Scientist: The target is the type II secretion system protein GspG C-terminal domain-containing protein from Candidatus Kaiserbacteria: MLSSIILASLNGARKKGRDARRLSDLKQMQTALELHYSDNKAYPATLLPLVPASMAAVPTDPGSSSYTYISNTTNNNYYCIGATLEGTVPAPADGCDGAVQGGGFVEPTGNYRVGP

The starting nanobody, numbered sequentially along the chain, is: QVKLEESGGGSVQAGGSLRLSCAASGHTFSIDTMGWFRQVPGKEREGVARINTGDGSTWYADSVRDRFTISQDNAKNTVYLQMNSLKLEDTAIYYCTLDFSPSSTPGIQYRVWGQGTQVTVSS

This is the structural model for those sequences.
């Protein structure tokens, strides 16, 4: 049996690995969104139009969480994508202009968000 | 492209009522929730009310509980916010939101914001 110390260290490393993947996925989506914006002068309502022209596939969260995507139908100059990080959240945790996490339900927007 | 049409905003005296409407169109996917946020200029947007379009469950911010009621029509493409007993602090831009999770992008949760409608409460 693994000791409690070894198991805790292994779980900590797995969390850091998932968070590194999450940060990489957010950067990939941002790059794809900017390429799309360059061609269309608008961010899309979903991430699907980015495939395959701007990225190979829409990434999915490596754990049980979801990524979030927020857009505005009137002003297509906005997006906000978010992830739920398990470890340390980089500052600033909310890098989205004009996007706000809502109210008292469990929100899909995550604890770390980036925008244009 | 998905569209949200907000209406029903305006000016009203304190203690009065307004009813906001938001119609969603242009989507090819099922809607999970619709809701309302508000923003006082210079402040962050705050959640006001939301409704799960499938089971009808609702949520309200404490500041509006028992004064505001969110509802949906039978088509589930339109939601309403009935705002009663309005106070000066309810003055804000009210934004409709639409949440969805299409199977074509599994593991991505989307929120779309409308343009906002002004509500002004005067004494």
């Amino acid at each position: 049996m693994l000791s409690s110390i070894i198991l805790a260290s292994l779980n900590g490393a797995r969390k850091k690995g998932r968070d590194a993947r999450r940060l990489s996925d957010l950067k990939q989506m941002q790059t794809a969104l900017e390429l799309h914006y360059s061609d269309n002068k608008a961010y899309p309502a979903t991430l699907l139009p980015l495939v395959p022209a701007s990225m190979a596939a829409v990434p999915t969260d490596p754990g049980s969480s979801s990524y979030t995507y927020i857009s505005n139908t009137t002003n297509n100059n906005y997006y906000c994508i978010g992830a739920t990080l398990e470890g340390t959240v980089p500052a600033p945790a909310d890098g989205c202009d004009g996007a706000v996490q809502g109210g008292g339900f469990v929100e899909p927007t995550g604890n770390y968000r980036v925008g244009p | 492209q998905v569209k949200l049409e907000e209406s029903g905003g305006g000016s009203v005296q304190a203690g009065g009522s307004l009813r906001l409407s938001c119609a969603a169109s242009g989507h090819t996917f099922s809607i999970d929730t619709m809701g309302w946020f508000r923003q006082v200029p210079g402040k962050e947007r705050e959640g006001v009310a939301r409704i799960n379009t499938g089971d009808g469950s609702t949520w309200y911010a404490d500041s509006v509980r028992d004064r505001f009621t969110i509802s949906q029509d039978n088509a589930k493409n339109t939601v309403y916010l009935q705002m009663n007993s309005l106070k000066l602090e309810d003055t804000a831009i009210y934004y409709c939101t639409l949440d969805f999770s299409p199977s074509s992008t599994p593991g991505i949760q989307y929120r779309v914001w409308g343009q906002g409608t002004q509500v002004t409460v005067s004494s």

Colleague: All structures and binding effects here are computational predictions, not experimental measurements.

Scientist: In the binder's CDR3, Phe100 packs on target Thr46, while Arg111 forms backbone hydrogen bonds with target Tyr69 and Ser71 and a salt bridge with Glu107. Do Phe100→His and Arg111→Ser damage the interface?

Colleague: Yes, predicted binding suffers greatly, and no reliable pose emerges. Histidine is more polar and serine cannot reach as far, but either mutation could be responsible.

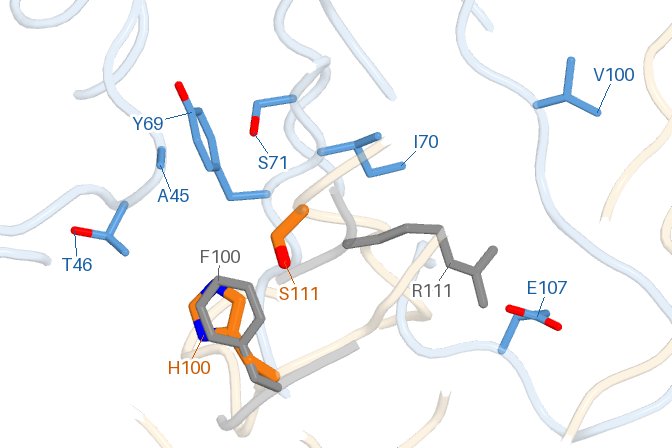
Phe100→His and Arg111→Ser overlaid on the earlier pose near target Thr46, Tyr69 and Glu107, with old side chains gray, new ones orange and target residues blue. Dashes in these pictures mark polar contacts in a single prediction; the description keeps to bonds found in a majority of the models.

Scientist: Binder Pro106 grazes target Thr60, and binder Ile108 packs on target Leu47, Val58 and Tyr67. Does the Pro106→Val, Ile108→Leu mutant show enhanced affinity?

Colleague: No, predicted affinity is diminished. The backbones of binder Val106 and Gly107 gain hydrogen bonds to target Thr60 and Asp61, but Leu108 misses target Val58, and binder Thr105 leaves target Leu48. The lost packing may outweigh the new bonds.

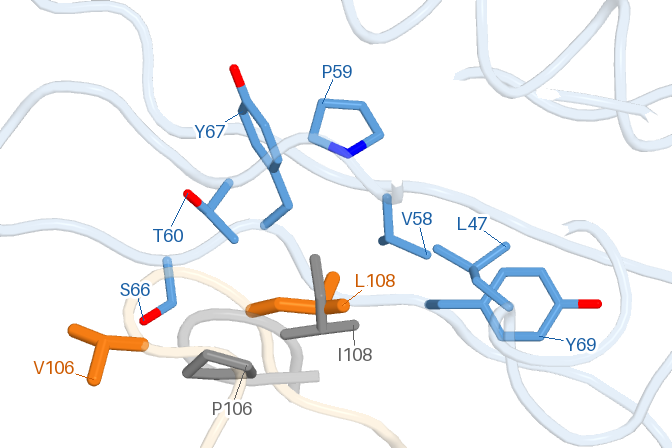
Pro106→Val and Ile108→Leu beside target Leu47, Val58, Thr60 and Tyr67.

Scientist: Binder Thr58, in CDR2, has no stable target contact. Does Thr58→Glu bring stronger binding?

Colleague: No, predicted binding roughly matches the starting design, which remains the working design. Glutamate finds no steady partner either. Binder Leu4 gains packing on target Thr73, while binder Gln1 loses packing on target Ala45.

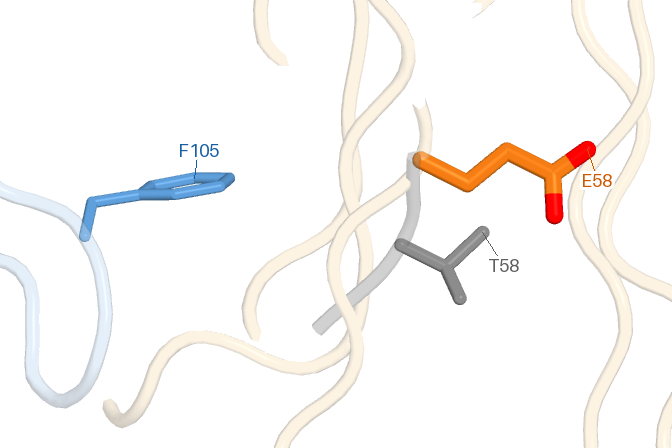
Thr58→Glu near target Phe105.

Scientist: Binder Asp99 also lacks a steady contact, and Arg111 has its backbone bonds and salt bridge. What follows from Asp99→Ala with Arg111→Leu?

Colleague: Improvement, as predicted, so this becomes the working design. Leu111 gives up the salt bridge, keeps the backbone bonds and packs on target Ile70, while Ala99 brushes target Val106. Target Gly102 now meets binder Trp59 instead of Phe37. Nonpolar side chains probably suit these nonpolar neighbours, though neither mutation earns the credit alone.

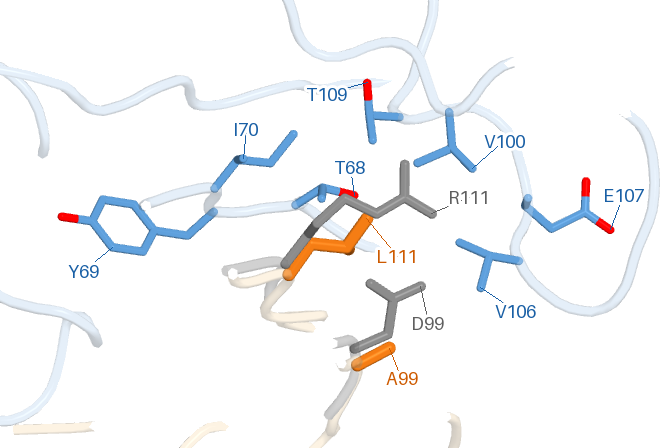
Asp99→Ala and Arg111→Leu near target Ile70, Val106 and Glu107.

Scientist: Binder Thr58 now grazes target Phe105, and binder Tyr110 packs on target Thr46, Leu47 and Tyr69. Do Thr58→Ser and Tyr110→Gln favour binding?

Colleague: They strongly disfavour it in the prediction, leaving no dependable pose. Losing the broad aromatic ring is a plausible cause, although the serine may contribute.

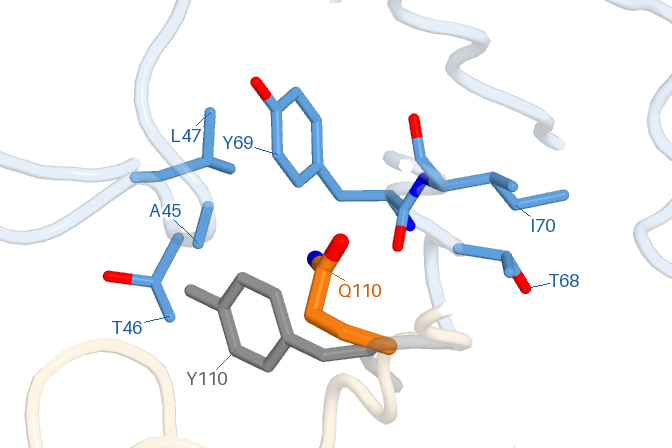
Tyr110→Gln overlaid on the earlier pose by target Thr46, Leu47 and Tyr69.

Scientist: Binder Thr33, in CDR1, packs on target Phe105 and Val106, and binder Ser104 just reaches target Leu48. Do Thr33→Ser and Ser104→Gly harm the interface?

Colleague: Yes, modelled binding suffers badly, and the placement becomes uncertain. Serine lacks threonine's methyl group for packing, and glycine may loosen CDR3; either could matter.

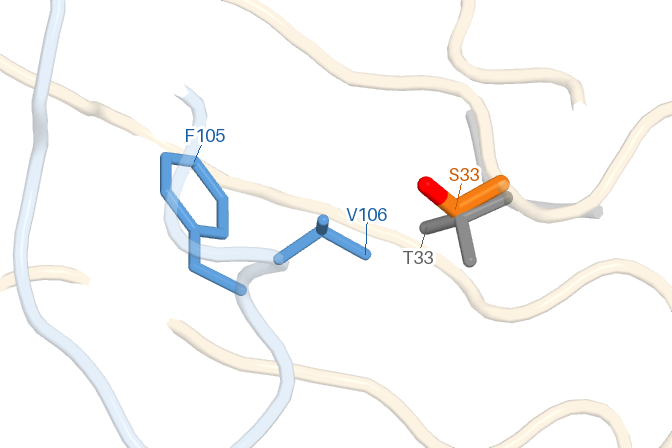
Thr33→Ser beside target Phe105 and Val106.

Scientist: Binder Thr105 rests on target Leu48 and Val58, and binder Ile108 on target Val58 and Tyr67. Is affinity enhanced with Thr105→Arg and Ile108→Asp?

Colleague: No, computed affinity is greatly diminished, with no convincing pose. Both mutations bring charge to a hydrophobic patch, which probably cannot repay the cost of stripping away their water.

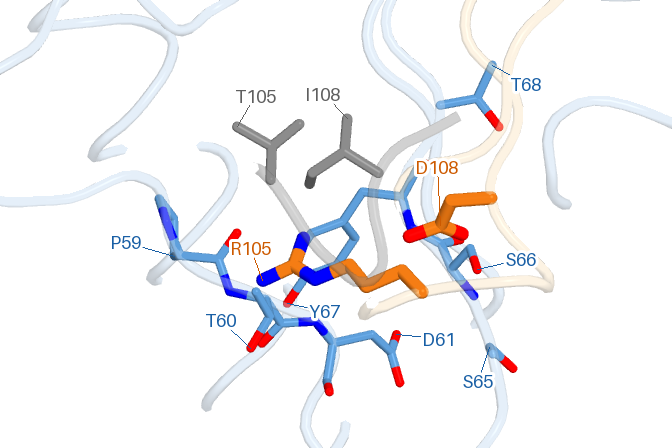
Thr105→Arg and Ile108→Asp overlaid on the earlier pose near target Thr60, Asp61 and Tyr67.

Scientist: Binder Gln109 pairs its backbone with target Tyr67 and Tyr69, next to Tyr110 and its packing. Do Gln109→Tyr and Tyr110→Ile strengthen binding?

Colleague: No, predicted binding weakens sharply, and the complex is poorly defined. Tyrosine could in principle keep those backbone bonds, so suspicion falls on the ring lost at 110, though the effects aren't separated.

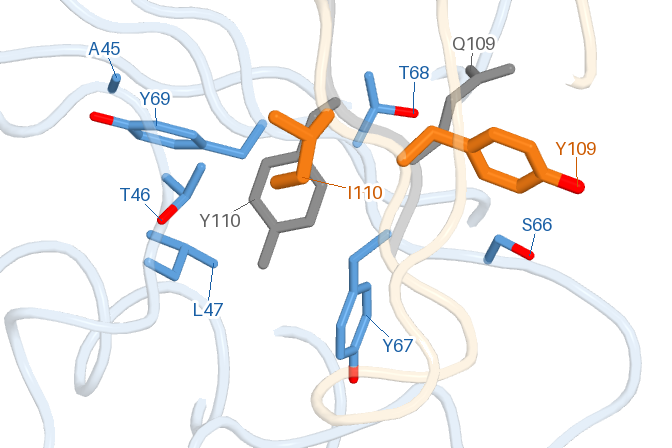
Gln109→Tyr and Tyr110→Ile near target Thr46, Leu47, Tyr67 and Tyr69.

Scientist: Binder Thr53, in CDR2, makes no lasting target contact. How would you sum up Thr53→Val?

Colleague: Decline, and a large one in the prediction, with no trustworthy pose. Swapping a hydroxyl for a methyl is a small change, and the contacts don't explain the result.

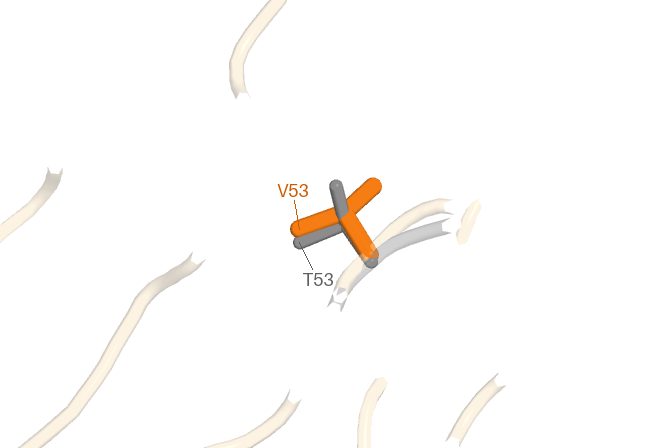
Thr53→Val overlaid on the earlier pose, with no target residue close enough to draw.

Scientist: Binder Ser104 skims target Leu48, and Tyr110 lies against target Thr46, Leu47 and Tyr69. Do Ser104→Phe and Tyr110→Phe favour or disfavour binding?

Colleague: They heavily disfavour predicted binding. Phe110 keeps those contacts and Phe104 packs on target Leu48, but binder Thr105 loses Leu48, and binder Trp59 loses its packing on target Gly102 and Phe105. The bulk at 104 may displace its neighbour, or the tyrosine hydroxyl may matter.

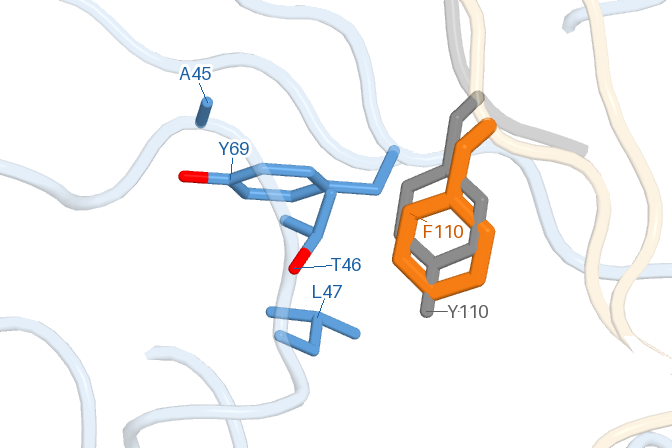
Tyr110→Phe beside target Thr46, Leu47 and Tyr69.

Scientist: Does Tyr110→Asp alone, at that same packing site, damage the interface?

Colleague: Yes, binding is expected to suffer severely, and no clear pose remains. This isolates position 110: a short, charged side chain probably cannot cover the surface that tyrosine does.

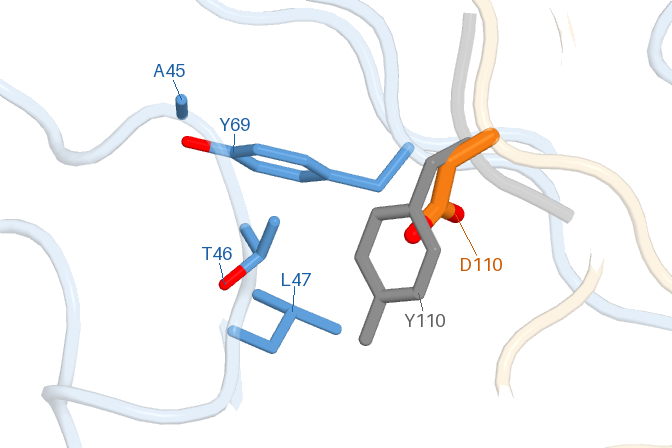
Tyr110→Asp overlaid on the earlier pose by target Thr46, Leu47 and Tyr69.

Scientist: Binder Trp59, in CDR2, lies on target Gly102, Gly103 and Phe105. Does the Trp59→Met mutant have higher affinity?

Colleague: No, predicted affinity is much lower, without a settled pose. Glycines leave the backbone exposed, and a flat indole probably covers it better than flexible methionine.

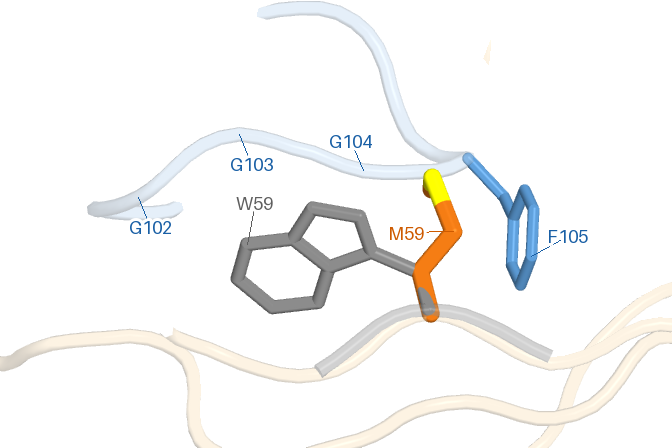
Trp59→Met overlaid on the earlier pose along target Gly102, Gly103, Gly104 and Phe105.

Scientist: Binder Gly107 makes a backbone hydrogen bond with target Tyr67. Does Gly107→Ala tighten binding?

Colleague: No, modelled binding weakens greatly, and the pose is unreliable. The loop may need backbone angles that favour glycine, or lack room for a methyl group.

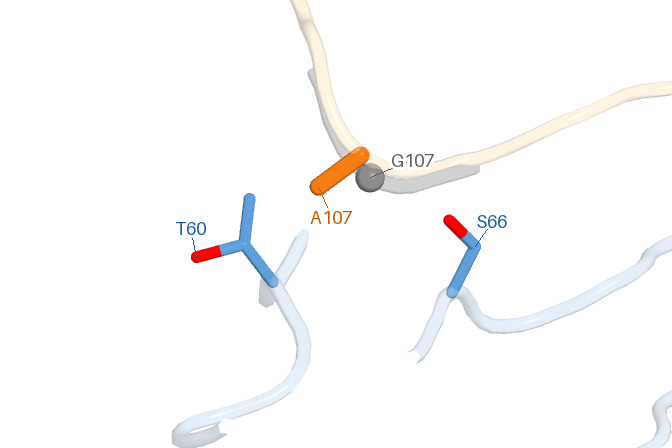
Gly107→Ala near target Thr60 and Ser66.

Scientist: Binder Ile108 sits against target Val58 and Tyr67. Briefly, what is the consequence of Ile108→Asp by itself?

Colleague: Decline, predicted to be steep, with no credible pose. So the aspartate is damaging even without Thr105→Arg, probably because it puts a carboxylate on a hydrophobic surface.

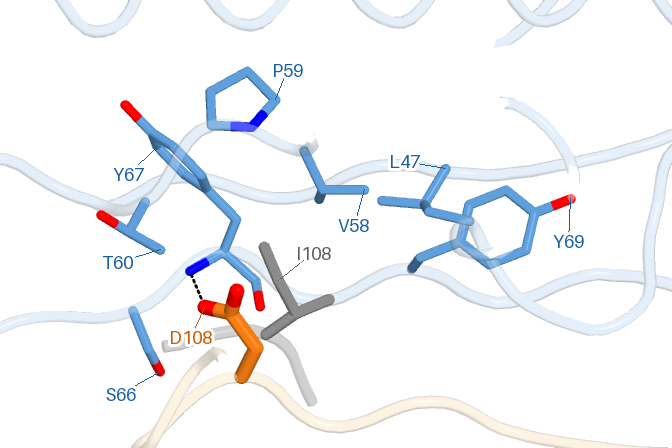
Ile108→Asp beside target Leu47, Val58 and Tyr67.

Scientist: Binder Arg50 hydrogen-bonds to the backbone of target Gln101 and Gly103 and packs on target Phe105. Tyr110 still covers target Thr46, Leu47 and Tyr69. How do Arg50→Phe and Tyr110→Leu affect binding?

Colleague: They strongly disfavour it, by prediction, and the binder has no secure placement. Phenylalanine cannot donate arginine's hydrogen bonds, and leucine lacks tyrosine's ring and hydroxyl. Either loss might suffice.

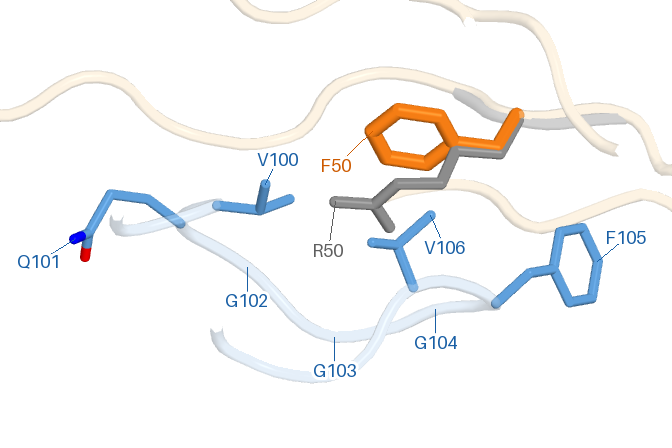
Arg50→Phe overlaid on the earlier pose near target Gln101, Gly103 and Phe105.

Scientist: Binder Pro102, in CDR3, has no consistent target contact. Does Pro102→Val hurt the interface?

Colleague: No, it is predicted to benefit binding, and it joins Asp99→Ala and Arg111→Leu in the working design. Val102 lightly touches target Leu48 and binder Val112 gains target Asn72, while binder Arg50 and Trp59 lose their packing on target Phe105. Removing proline may let the loop settle better, but the contacts offer little explanation.

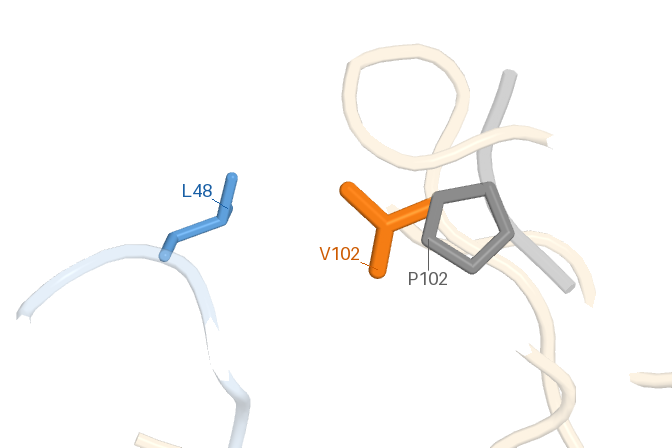
Pro102→Val near target Leu48.

Scientist: Binder Ser104 still grazes target Leu48. Tyr110 now packs on target Thr46 and Tyr69 and hydrogen-bonds to the backbone of target Leu47. Do Ser104→Gly and Tyr110→Asn enhance affinity?

Colleague: No, predicted affinity falls a long way, with no well-defined pose. Asparagine is probably too short to replace tyrosine, and glycine may add unhelpful flexibility.

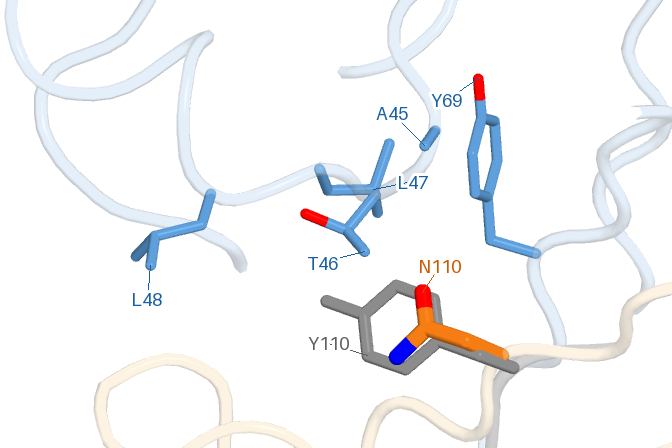
Tyr110→Asn near target Thr46, Leu47 and Tyr69.

Scientist: Which design comes out best overall?

Colleague: The one carrying Asp99→Ala, Pro102→Val and Arg111→Leu. Its predicted binding is far better than the starting design's, though confidence in the interface is moderate: QVKLEESGGGSVQAGGSLRLSCAASGHTFSIDTMGWFRQVPGKEREGVARINTGDGSTWYADSVRDRFTISQDNAKNTVYLQMNSLKLEDTAIYYCTLAFSVSSTPGIQYLVWGQGTQVTVSS

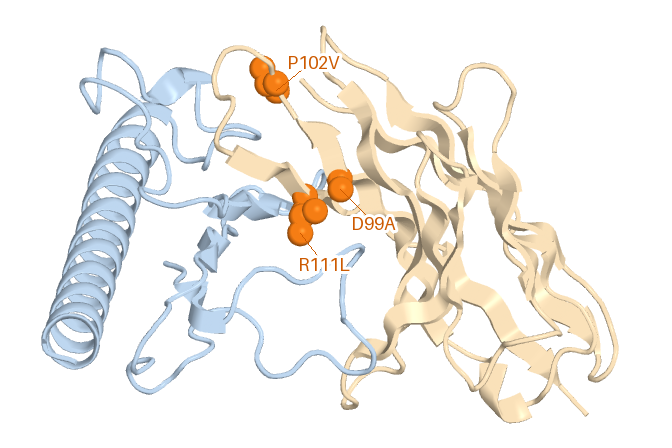
The final complex, with the target pale blue, the binder pale orange and side chains that differ from the start as orange spheres.

Scientist: What does this target want from a binder?

Colleague: The predictions favour a binder whose backbone, at Gly107, Gln109, Leu111 and Trp113, pairs along the target stretch from Tyr67 to Thr73. Around that pairing they favour close, mostly nonpolar packing: binder Ile108 on target Leu47, Val58 and Tyr67; binder Thr105 on target Leu48 and Val58; binder Phe100 and Tyr110 on target Thr46; and binder Leu111, introduced together with Ala99, on target Thr68 and Ile70.

Target Phe105 and Val106 form another patch, met by binder Thr33, Phe37, Arg50, Thr97 and Trp113, with Arg50 also making a salt bridge to target Glu107.

The predictions also favour valine over proline at binder position 102, and keeping Gly107, Trp59 and, for unclear reasons, Thr53. They argue against aspartate at 108 or 110. Every mutant replacing Tyr110 or Ser104 fares far worse, though all except Tyr110→Asp carry a second mutation, so the cautious choice is to keep both residues.